The target was the TonB C-terminal domain-containing protein from Christiangramia.

Target sequence: MKKNILKNLALGWMLLFAASAFAQDEAVPFAVADKAPAYPGCENLSGEALQDCTSQKIINFVNSNFDTSLGKKLGIVGSTRIVVQFKIDADGNTIDVRSRSLDNDATVRERLQTEANRVVEKLPNMKPAEKEGKKVAILYSLPIQFEVPKTTEEKN

Starting minibinder sequence: QVTLYGFSFAFLMGMGGNPEKAMKFLEKQKKKGLSKEKLEELFEYIRDFIKAHFRMNYGDDEETEKKLEKMLKILEKNFEKLIQ

Computed backbone of the complex, before any changes:
């Protein structure tokens, strides 16, 4: 029996095992696509420029649409942080939105998470990500930090 | 304000809640010459990201919070060694 024959058989076994592992677990924490999703206005970019354009427009959209008056209504002083996780699916739609606030108060966390989800769910349709010429879903994690401005006095 | 200074979404997505990847990233930034103050700011951001990611995926019951606290103490200790 030749050593090279044993290596080839073992390599074939490992490839079959690897294929089974892919079928068993599609939840790769962060799939790297060949092309990032394209937010409206980013479609003519490629590579890193496309990725940066889409990311910046998502950030700008969130900043423009997040109701920062919630911070004062909820008694938040200074800044607060929320992590939002979502998918851009193969049709370019935002799906599976969920979030987690770091606030210590459970009621405050729920209110902030609801607002973060509301805003991210309003993201416009995008050109979907591509991998090997095929449209694919991609997972995003977006950390949100906003500051509640200090006010000496405020009326509703 | 959502701001990510020079740290792409690709890195944060690849790191997830993994403290070893976070420490490798922080070590790399120190080697690139990032100041102690900026390393501390970056660490606080990464720590908060890991905390939220952990809670989102595993919950925040008492047992889960004890595991998170233990992990964060190790991460903080390793970071203190890095910036000495």
């Amino acid at each position: 029996m030749k050593k090279n024959i044993l290596k080839n058989l073992a390599l074939g076994w490992m490839l079959l095992f690897a294929a089974s592992a892919f079928a068993q677990d599609e939840a790769v924490p962060f799939a790297v696509a060949d092309k990032a999703p394209a937010y409206p206005g980013c479609e003519n970019l490629s590579g890193e420029a496309l990725q940066d354009c889409t990311s910046q427009k998502i950030i700008n959209f969130v900043n423009s649409n997040f109701d920062t008056s919630l911070g004062k209504k909820l008694g938040i002083v200074g800044s607060t942080r929320i992590v939002v996780q979502f998918k851009i699916d193969a049709d370019g739609n935002t799906i599976d939105v969920r979030s987690r606030s770091l606030d210590n108060d459970a009621t405050v966390r729920e209110r902030l998470q609801t607002e973060a989800n509301r805003v991210v769910e309003k993201l416009p349709n995008m050109k979907p990500a591509e991998k090997e010429g095929k449209k694919v879903a991609i997972l995003y994690s977006l950390p949100i930090q906003f500051e509640v401005p200090k006010t000496t006095e405020e009326k509703n | 304000q959502v701001t990510l200074y020079g740290f792409s979404f690709a890195f944060l997505m690849g790191m997830g809640g993994n403290p070893e990847k976070a420490m490798k990233f922080l070590e790399k930034q120190k080697k690139k010459g990032l100041s102690k103050e900026k390393l501390e700011e970056l660490f606080e951001y990464i720590r908060d990201f890991i905390k939220a990611h952990f809670r989102m995926n595993y919950g925040d019951d008492e047992e889960t919070e004890k595991k998170l606290e233990k992990m964060l103490k190790i991460l903080e200790k390793n970071f203190e060694k890095l910036i000495q």

Every structure and binding outcome described here was predicted by computation, and none was measured.

## Variant 1: D60E

Under D60E, interaction with the target was predicted to be about the same. Asp60, in a binder loop, formed a salt bridge with the target's Arg100, and the longer glutamate did too. Either acid apparently reached, and the starting sequence remained the working design.

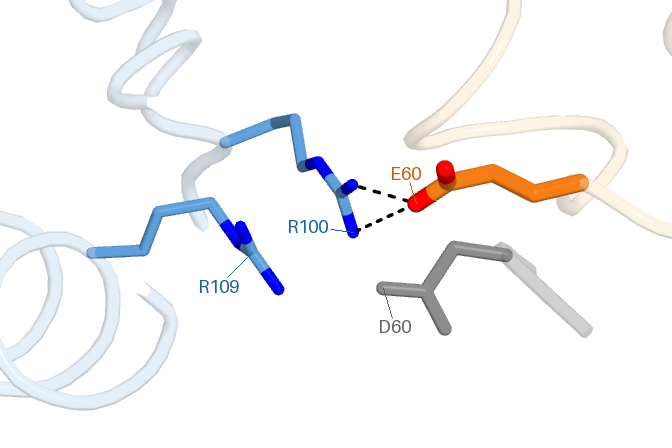
D60E near target Arg100 and Arg109, with the old side chain gray, the new one orange and target residues blue. Throughout, dashed lines are the polar contacts of just the one model drawn; only those that persist from model to model count as bonds in the text.

## Variant 2: Q1A and A52L

With Q1A and A52L, the binder was expected to associate less readily than the working design. Its Gln1 had only grazed the target, while Ala52, in helix 3, had rested against target Val83 and Leu102. The variant could not be placed reliably and was dropped. Leucine may have been too bulky, though the substitutions were not separated.

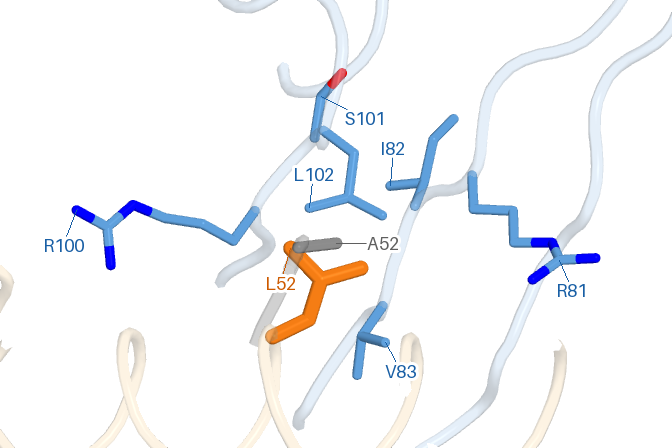
A52L amid target Arg81, Val83, Arg100 and Leu102.

## Variant 3: G6P and Y45I

Per the model, G6P with Y45I probably enhanced recognition. Binder Gly6 had no steady partner, whereas proline packed against target Ile59 and may have stiffened its loop. In helix 3, Tyr45 had lain on target Arg81 and Pro143, but isoleucine only brushed Arg81. Binder Glu44 lost its backbone hydrogen bond to that arginine, and Ala52 gained contact with target Arg100. Both substitutions were carried forward.

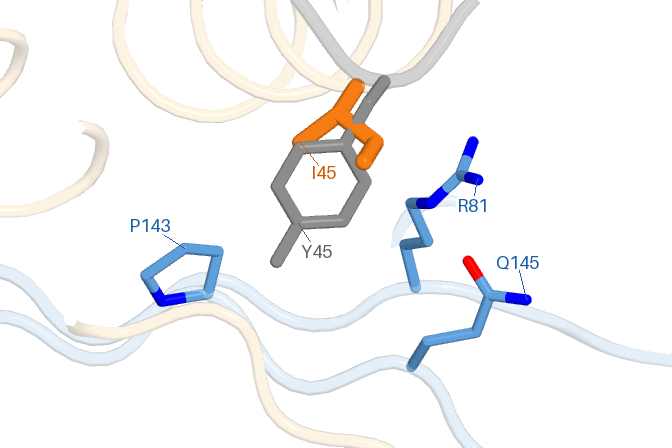
Y45I beside target Arg81, Pro143 and Gln145.

## Variant 4: V2S and D48A

If tested, V2S with D48A would be expected to fall behind the working design. Binder Val2 had packed on target Phe66 and Phe146. Asp48, in helix 3, had touched target Leu102 and formed a salt bridge with Arg81. No dependable pose emerged, plausibly because hydrophobic packing and a charge pair were removed together. Neither substitution was kept.

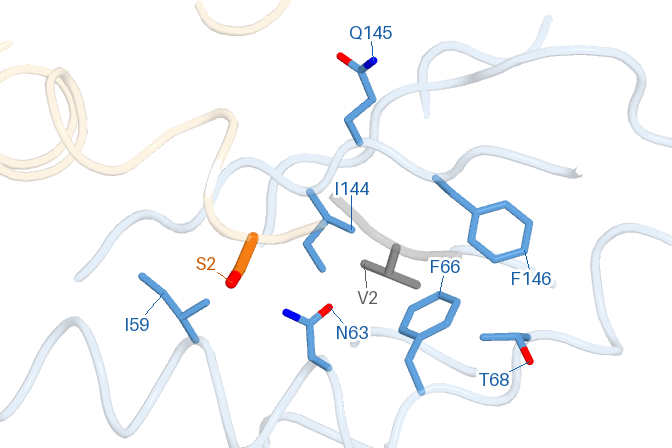
V2S laid onto the earlier design's pose, near target Asn63, Phe66, Ile144 and Phe146.

## Variant 5: Q1Y and N57M

Following Q1Y and N57M, predicted binding was reduced. Binder Gln1 had shared a backbone hydrogen bond with target Glu147, against which tyrosine merely packed. In helix 3, Asn57 had hydrogen-bonded to target Arg98, while methionine barely reached target Met14 and Gln85. Trading polar bonds for loose contact may have been the cost, and the working design stood.

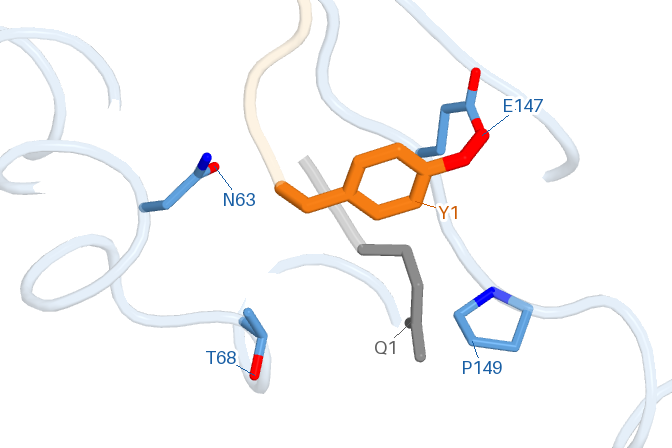
Q1Y near target Asn63, Glu147 and Pro149.

## Variant 6: I45V, A52S and M56F

For I45V, A52S and M56F, the predicted call was a large drop in binding, and all were discarded. Along binder helix 3, Ile45 had skimmed target Arg81, Ala52 had sat on Val83, Arg100 and Leu102, and Met56 had spanned Val83, Gln85 and Arg98 through Arg100. The model found no convincing placement. A rigid ring or a new hydroxyl might have fitted poorly against these target strands.

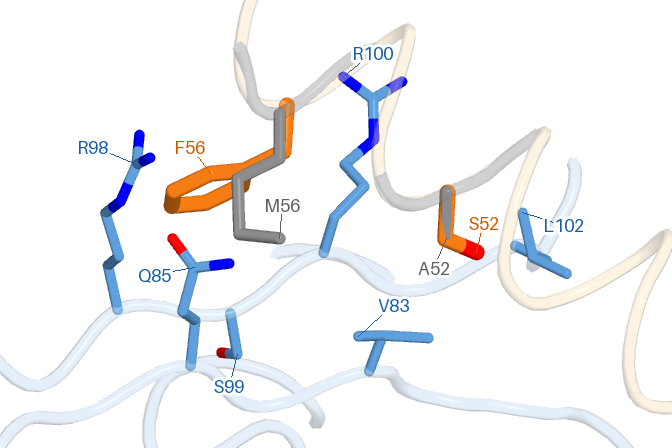
M56F and A52S laid onto the earlier design's pose, near target Val83, Gln85, Arg98 and Arg100.

## Variant 7: A10H, K31E and F49V

Under A10H, K31E and F49V, interaction was predicted to be favoured. In binder helix 1, His10 packed on and hydrogen-bonded to target Gln51, where alanine had made no lasting contact. Position 31, in helix 2, stayed off the interface. In helix 3, Val49 kept phenylalanine's contacts with target Val83 and Pro143 but released Ser141.

The pose shifted. Binder Met13 gained a backbone-to-backbone hydrogen bond with target Ser141, and Val2 packed on target Asn63 and Ile144, although Ala52 left target Leu102. Removing the ring may have let helix 1 approach the strand. All three substitutions joined the working design.

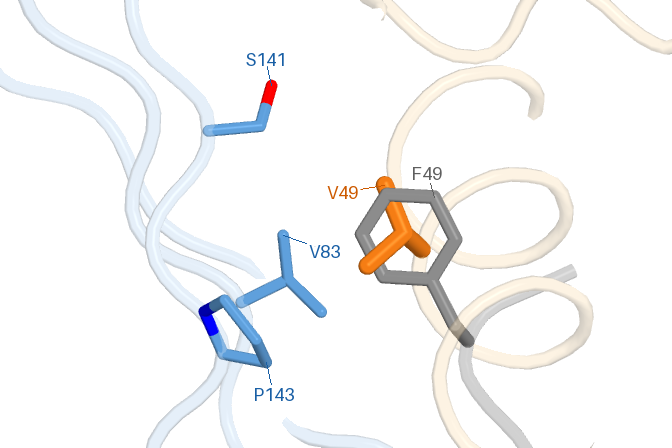
F49V beside target Val83, Ser141 and Pro143.

## Variant 8: A52D

The A52D variant was expected to associate far less readily, and was rejected. Binder Ala52 had fitted against target Val83 and Arg100, and with aspartate no trustworthy pose remained. A nearby arginine might seem inviting for an acid, but this single substitution suggested a spot too tight or too buried for a carboxylate.

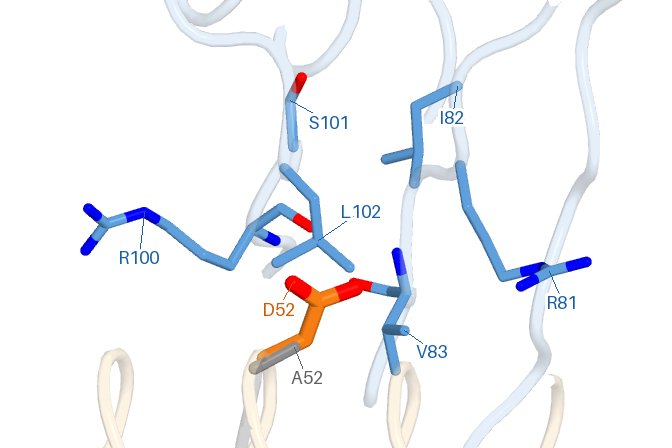
A52D laid onto the earlier design's pose, near target Val83, Arg100 and Leu102.

## Variant 9: R55Y and M56I

Per the model, R55Y with M56I probably improved recognition. Binder Arg55 had placed its positive charge close to the target's Arg100. Tyrosine kept that packing without the like charge and also reached target Leu102. Ile56 covered target Gln85 and Arg98 through Arg100 as methionine had, though without the backbone hydrogen bond to Arg98. Relief of repulsion was a plausible explanation, and both substitutions were retained.

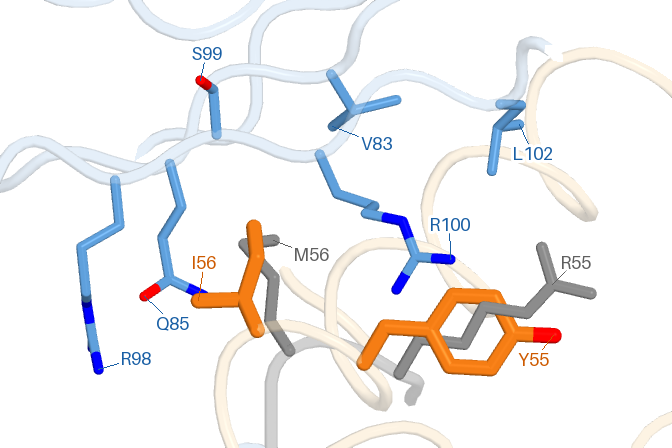
M56I and R55Y against target Gln85, Arg98, Arg100 and Leu102.

## Variant 10: F11N, M13F and V49I

In a test, F11N, M13F and V49I would be expected to finish far behind the working design. Binder Phe11 had no steady contact, and Val49 had rested on target Pro143. Met13 had nestled among target Ser55, Ile58, Tyr140 and Leu142 while bonding to Ser141. The variant had no reliable pose, perhaps through crowding at position 13 or 49, and was set aside.

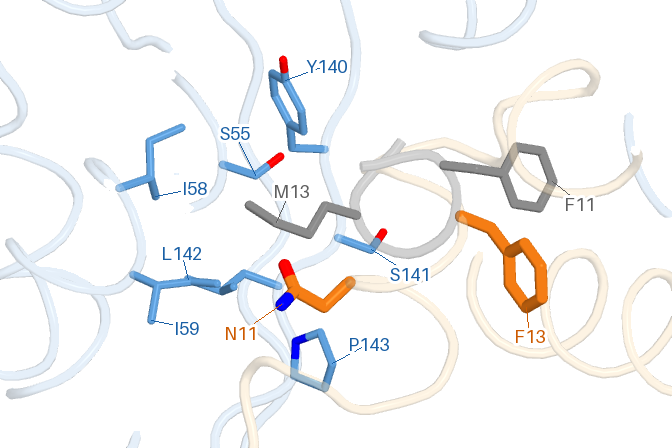
M13F and F11N laid onto the earlier design's pose, near target Ser55, Ile58, Tyr140 and Leu142.

## Variant 11: V49E, F54D and Y55L

Following V49E, F54D and Y55L, predicted binding fell sharply. Binder Glu49 exchanged valine's packing on target Pro143 for a hydrogen bond to Ser141. Position 54 stayed out of contact, and Leu55 held target Arg100 but lost Leu102. As the pose moved, binder Met13 lost target Ser55, Leu142 and its backbone bond to Ser141. The new polar contact seemed poor compensation, and nothing was kept.

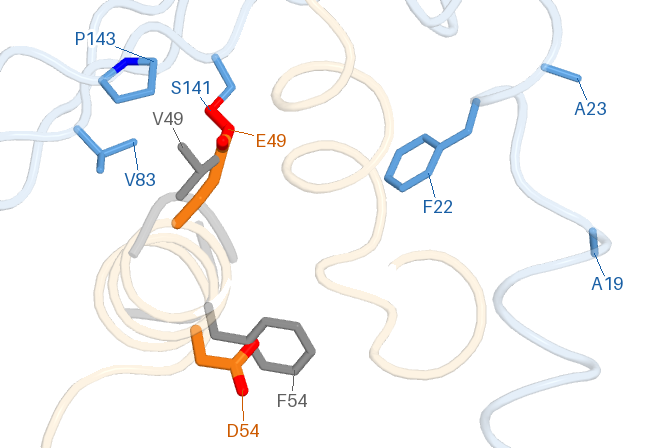
V49E and F54D, with target Val83, Ser141 and Pro143.

## Variant 12: M13P and I56F

For M13P with I56F, the prediction was much weaker binding, so the working design stood. Binder Pro13 touched only target Phe30, abandoning methionine's site and its backbone bond to Ser141. Proline lacks an amide hydrogen and tends to disrupt helices, which may have mattered. Phe56 kept isoleucine's partners. In the shifted pose, binder His53 bonded to target Ser141, while Asn57 lost its bond to target Arg98.

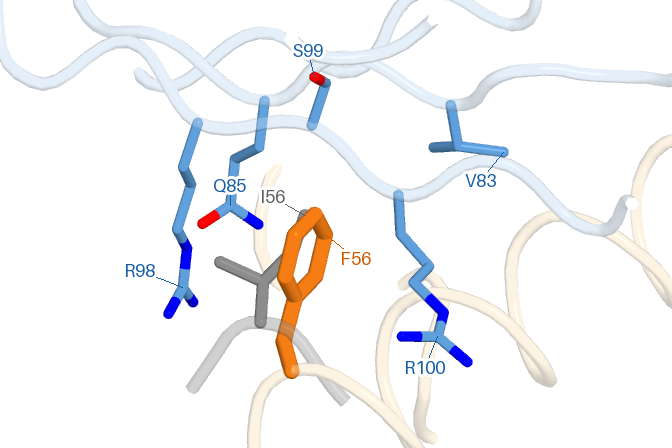
I56F against target Gln85, Arg98, Ser99 and Arg100.

## Variant 13: E20N

Under E20N, interaction was predicted to be essentially unaffected. Neither residue at this position in binder helix 2 held the target. The pose nevertheless shifted, separating binder His10 from target Phe30, and Met13 from target Ser55 and Leu142. The contacts did not explain why this cost so little. Glu20 stayed.

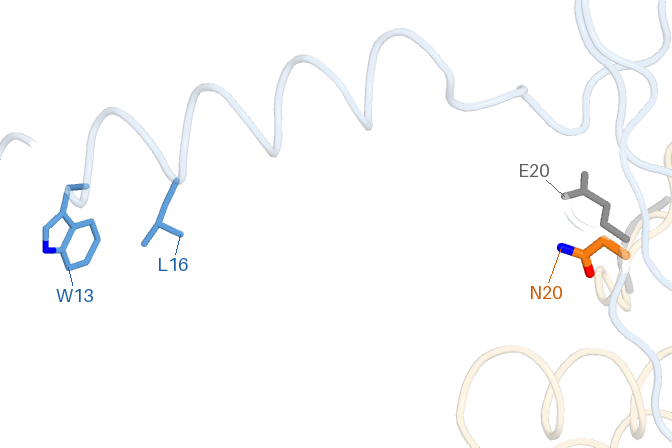
E20N with target Trp13 and Leu16.

## Variant 14: G14Q

The G14Q variant was expected to associate more readily, and became the working design. Gly14, in binder helix 1, had only skimmed target Phe30, Leu139 and Tyr140. Glutamine packed on target Ile138 and Tyr140, although binder His10 lost Phe30. The added side chain probably filled unused space, and may also have steadied the helix.

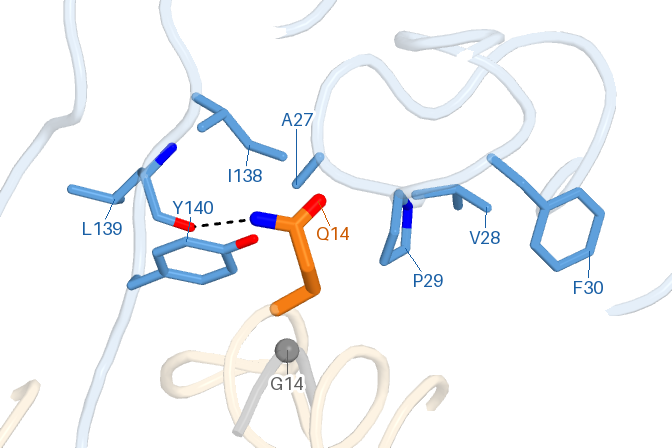
G14Q near target Phe30, Ile138, Leu139 and Tyr140.

## Variant 15: F7H, M15I and A52G

Per the model, F7H, M15I and A52G together probably enhanced recognition. Binder positions 7 and 15 had no steady target partners before or after. Gly52 barely met target Val83 and Arg100, where alanine had packed. Binder Leu12 gained target Pro143, while Met13 lost target Ile58. These contacts did not clearly explain the gain, though glycine fitted the idea of limited room at position 52. All three were carried forward.

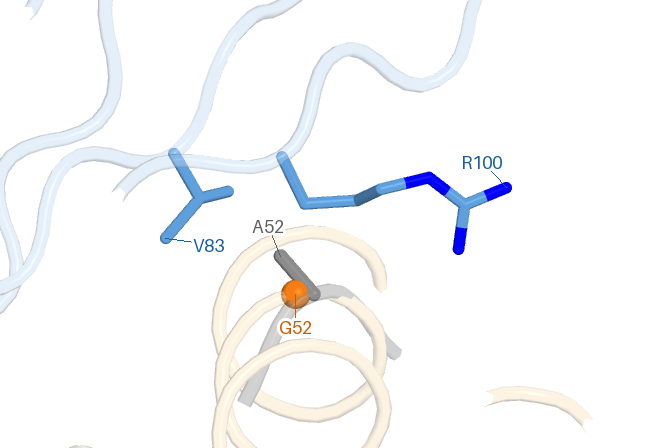
A52G opposite target Val83 and Arg100.

## Variant 16: D48H

If tested, D48H would be expected to trail the working design. Histidine preserved the binder's packing on target Arg81 and Leu102 but lost aspartate's salt bridge, and binder Ile45 also came away from Arg81. This single substitution suggested that the negative charge mattered, so Asp48 stayed.

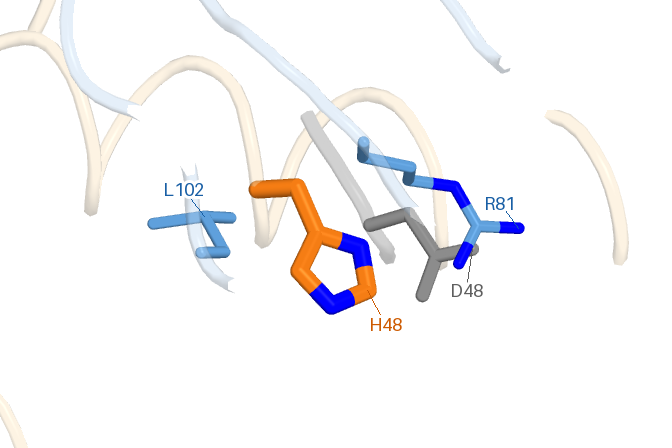
D48H beside target Arg81 and Leu102.

## Variant 17: S8D, F11L and N57E

Following S8D, F11L and N57E, predicted binding was about unaltered. Binder Glu57 turned asparagine's faint contacts into a hydrogen bond with target Gln85 and a salt bridge with Arg98. However, binder Ser8, which had grazed target Asp52, became an acid near target Glu48, and Leu11 lost phenylalanine's packing on target Gln51.

The pose shifted, with binder His10 leaving target Ala36 and Tyr140 to bond with Gln51, and Met13 regaining target Ile58. Gains and losses may have cancelled, and none of the substitutions was adopted.

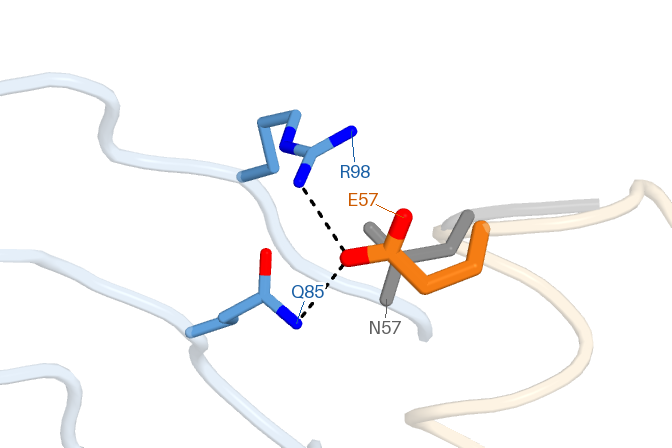
N57E beside target Gln85 and Arg98.

## Variant 18: I45D and D60Q

For I45D with D60Q, the predicted call was a steep loss of binding, and both were dropped. Binder Ile45 had by now packed on target Arg81 and Pro143, and aspartate replaced this with a salt bridge to Arg81. Gln60 traded its salt bridge with target Arg100 for a hydrogen bond and packing. Binder Leu12 also lost target Pro143, while Val2 and Leu4 gained hydrophobic contacts. Uncovering Pro143 or neutralising position 60 could have been responsible.

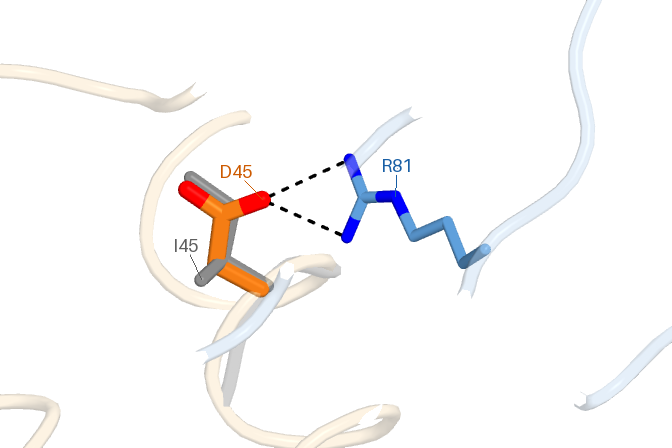
I45D beside target Arg81, with the old binder laid onto the new pose.

## Variant 19: F9M and L12I

Under F9M and L12I, predicted interaction was roughly unchanged. In binder helix 1, Met9 kept target Ile59 and Pro143 but lost phenylalanine's contacts with Ser55 and Leu142. Ile12 touched Pro143 as leucine had. Binder His10 lost target Ala36 and Tyr140, perhaps offset by Val2 reaching target Phe66 and Phe146, and by a backbone bond from binder Thr3 to target Gln145. Neither substitution was kept.

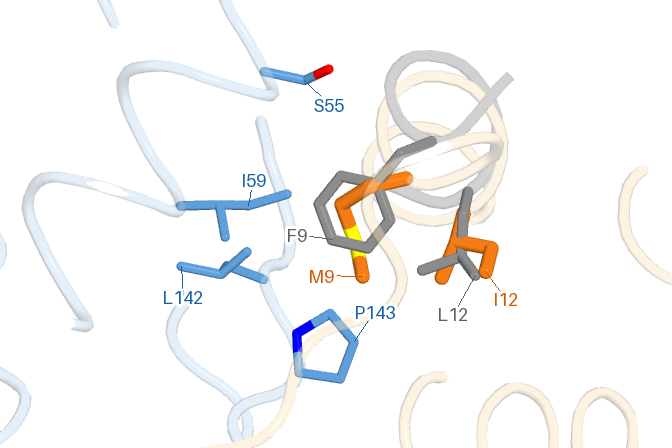
F9M and L12I against target Ser55, Ile59, Leu142 and Pro143.

## What the predictions favoured

The best design was variant 15, predicted to bind far better than the start, with a confidently modelled interface. It carried G6P, F7H, A10H, G14Q, M15I, K31E, Y45I, F49V, R55Y, M56I and A52G.

Final sequence: QVTLYPHSFHFLMQIGGNPEKAMKFLEKQKEKGLSKEKLEELFEIIRDVIKGHFYINYGDDEETEKKLEKMLKILEKNFEKLIQ

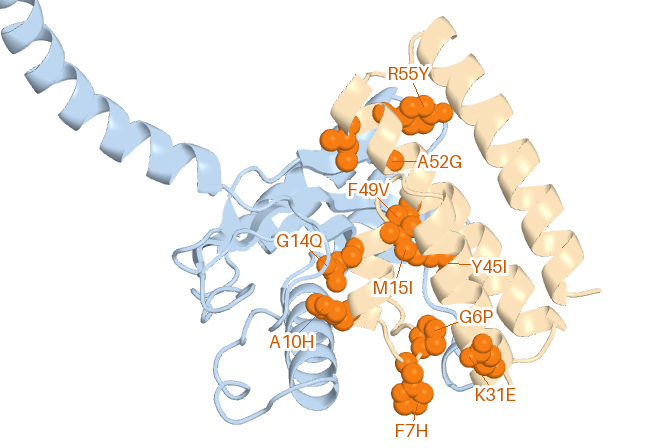
The final complex, with the target pale blue, the binder pale orange and side chains that differ from the start as orange spheres.

The predictions favoured hydrophobic side chains at binder positions 9, 12, 45 and 49 around the target's Pro143, with Val2 and Leu4 covering target Ile144 and Ile59. In binder helix 1, they favoured flexible Met13 with its backbone bonded to target Ser141, and His10 and Gln14 against target Tyr140.

Toward the target's arginines, they favoured acids at binder positions 48 and 60, paired with Arg81 and Arg100. They also favoured neutral, aromatic Tyr55 and aliphatic Ile56 over target Arg100, and glycine or alanine at binder position 52.

They disfavoured anything larger or charged at binder position 52, and losing the acid at 48. Acids at 45 or 49, phenylalanine at 13 or 56, and proline at 13 also appeared only in variants with much weaker predicted binding. Those substitutions always came with others, so their individual effects remained uncertain.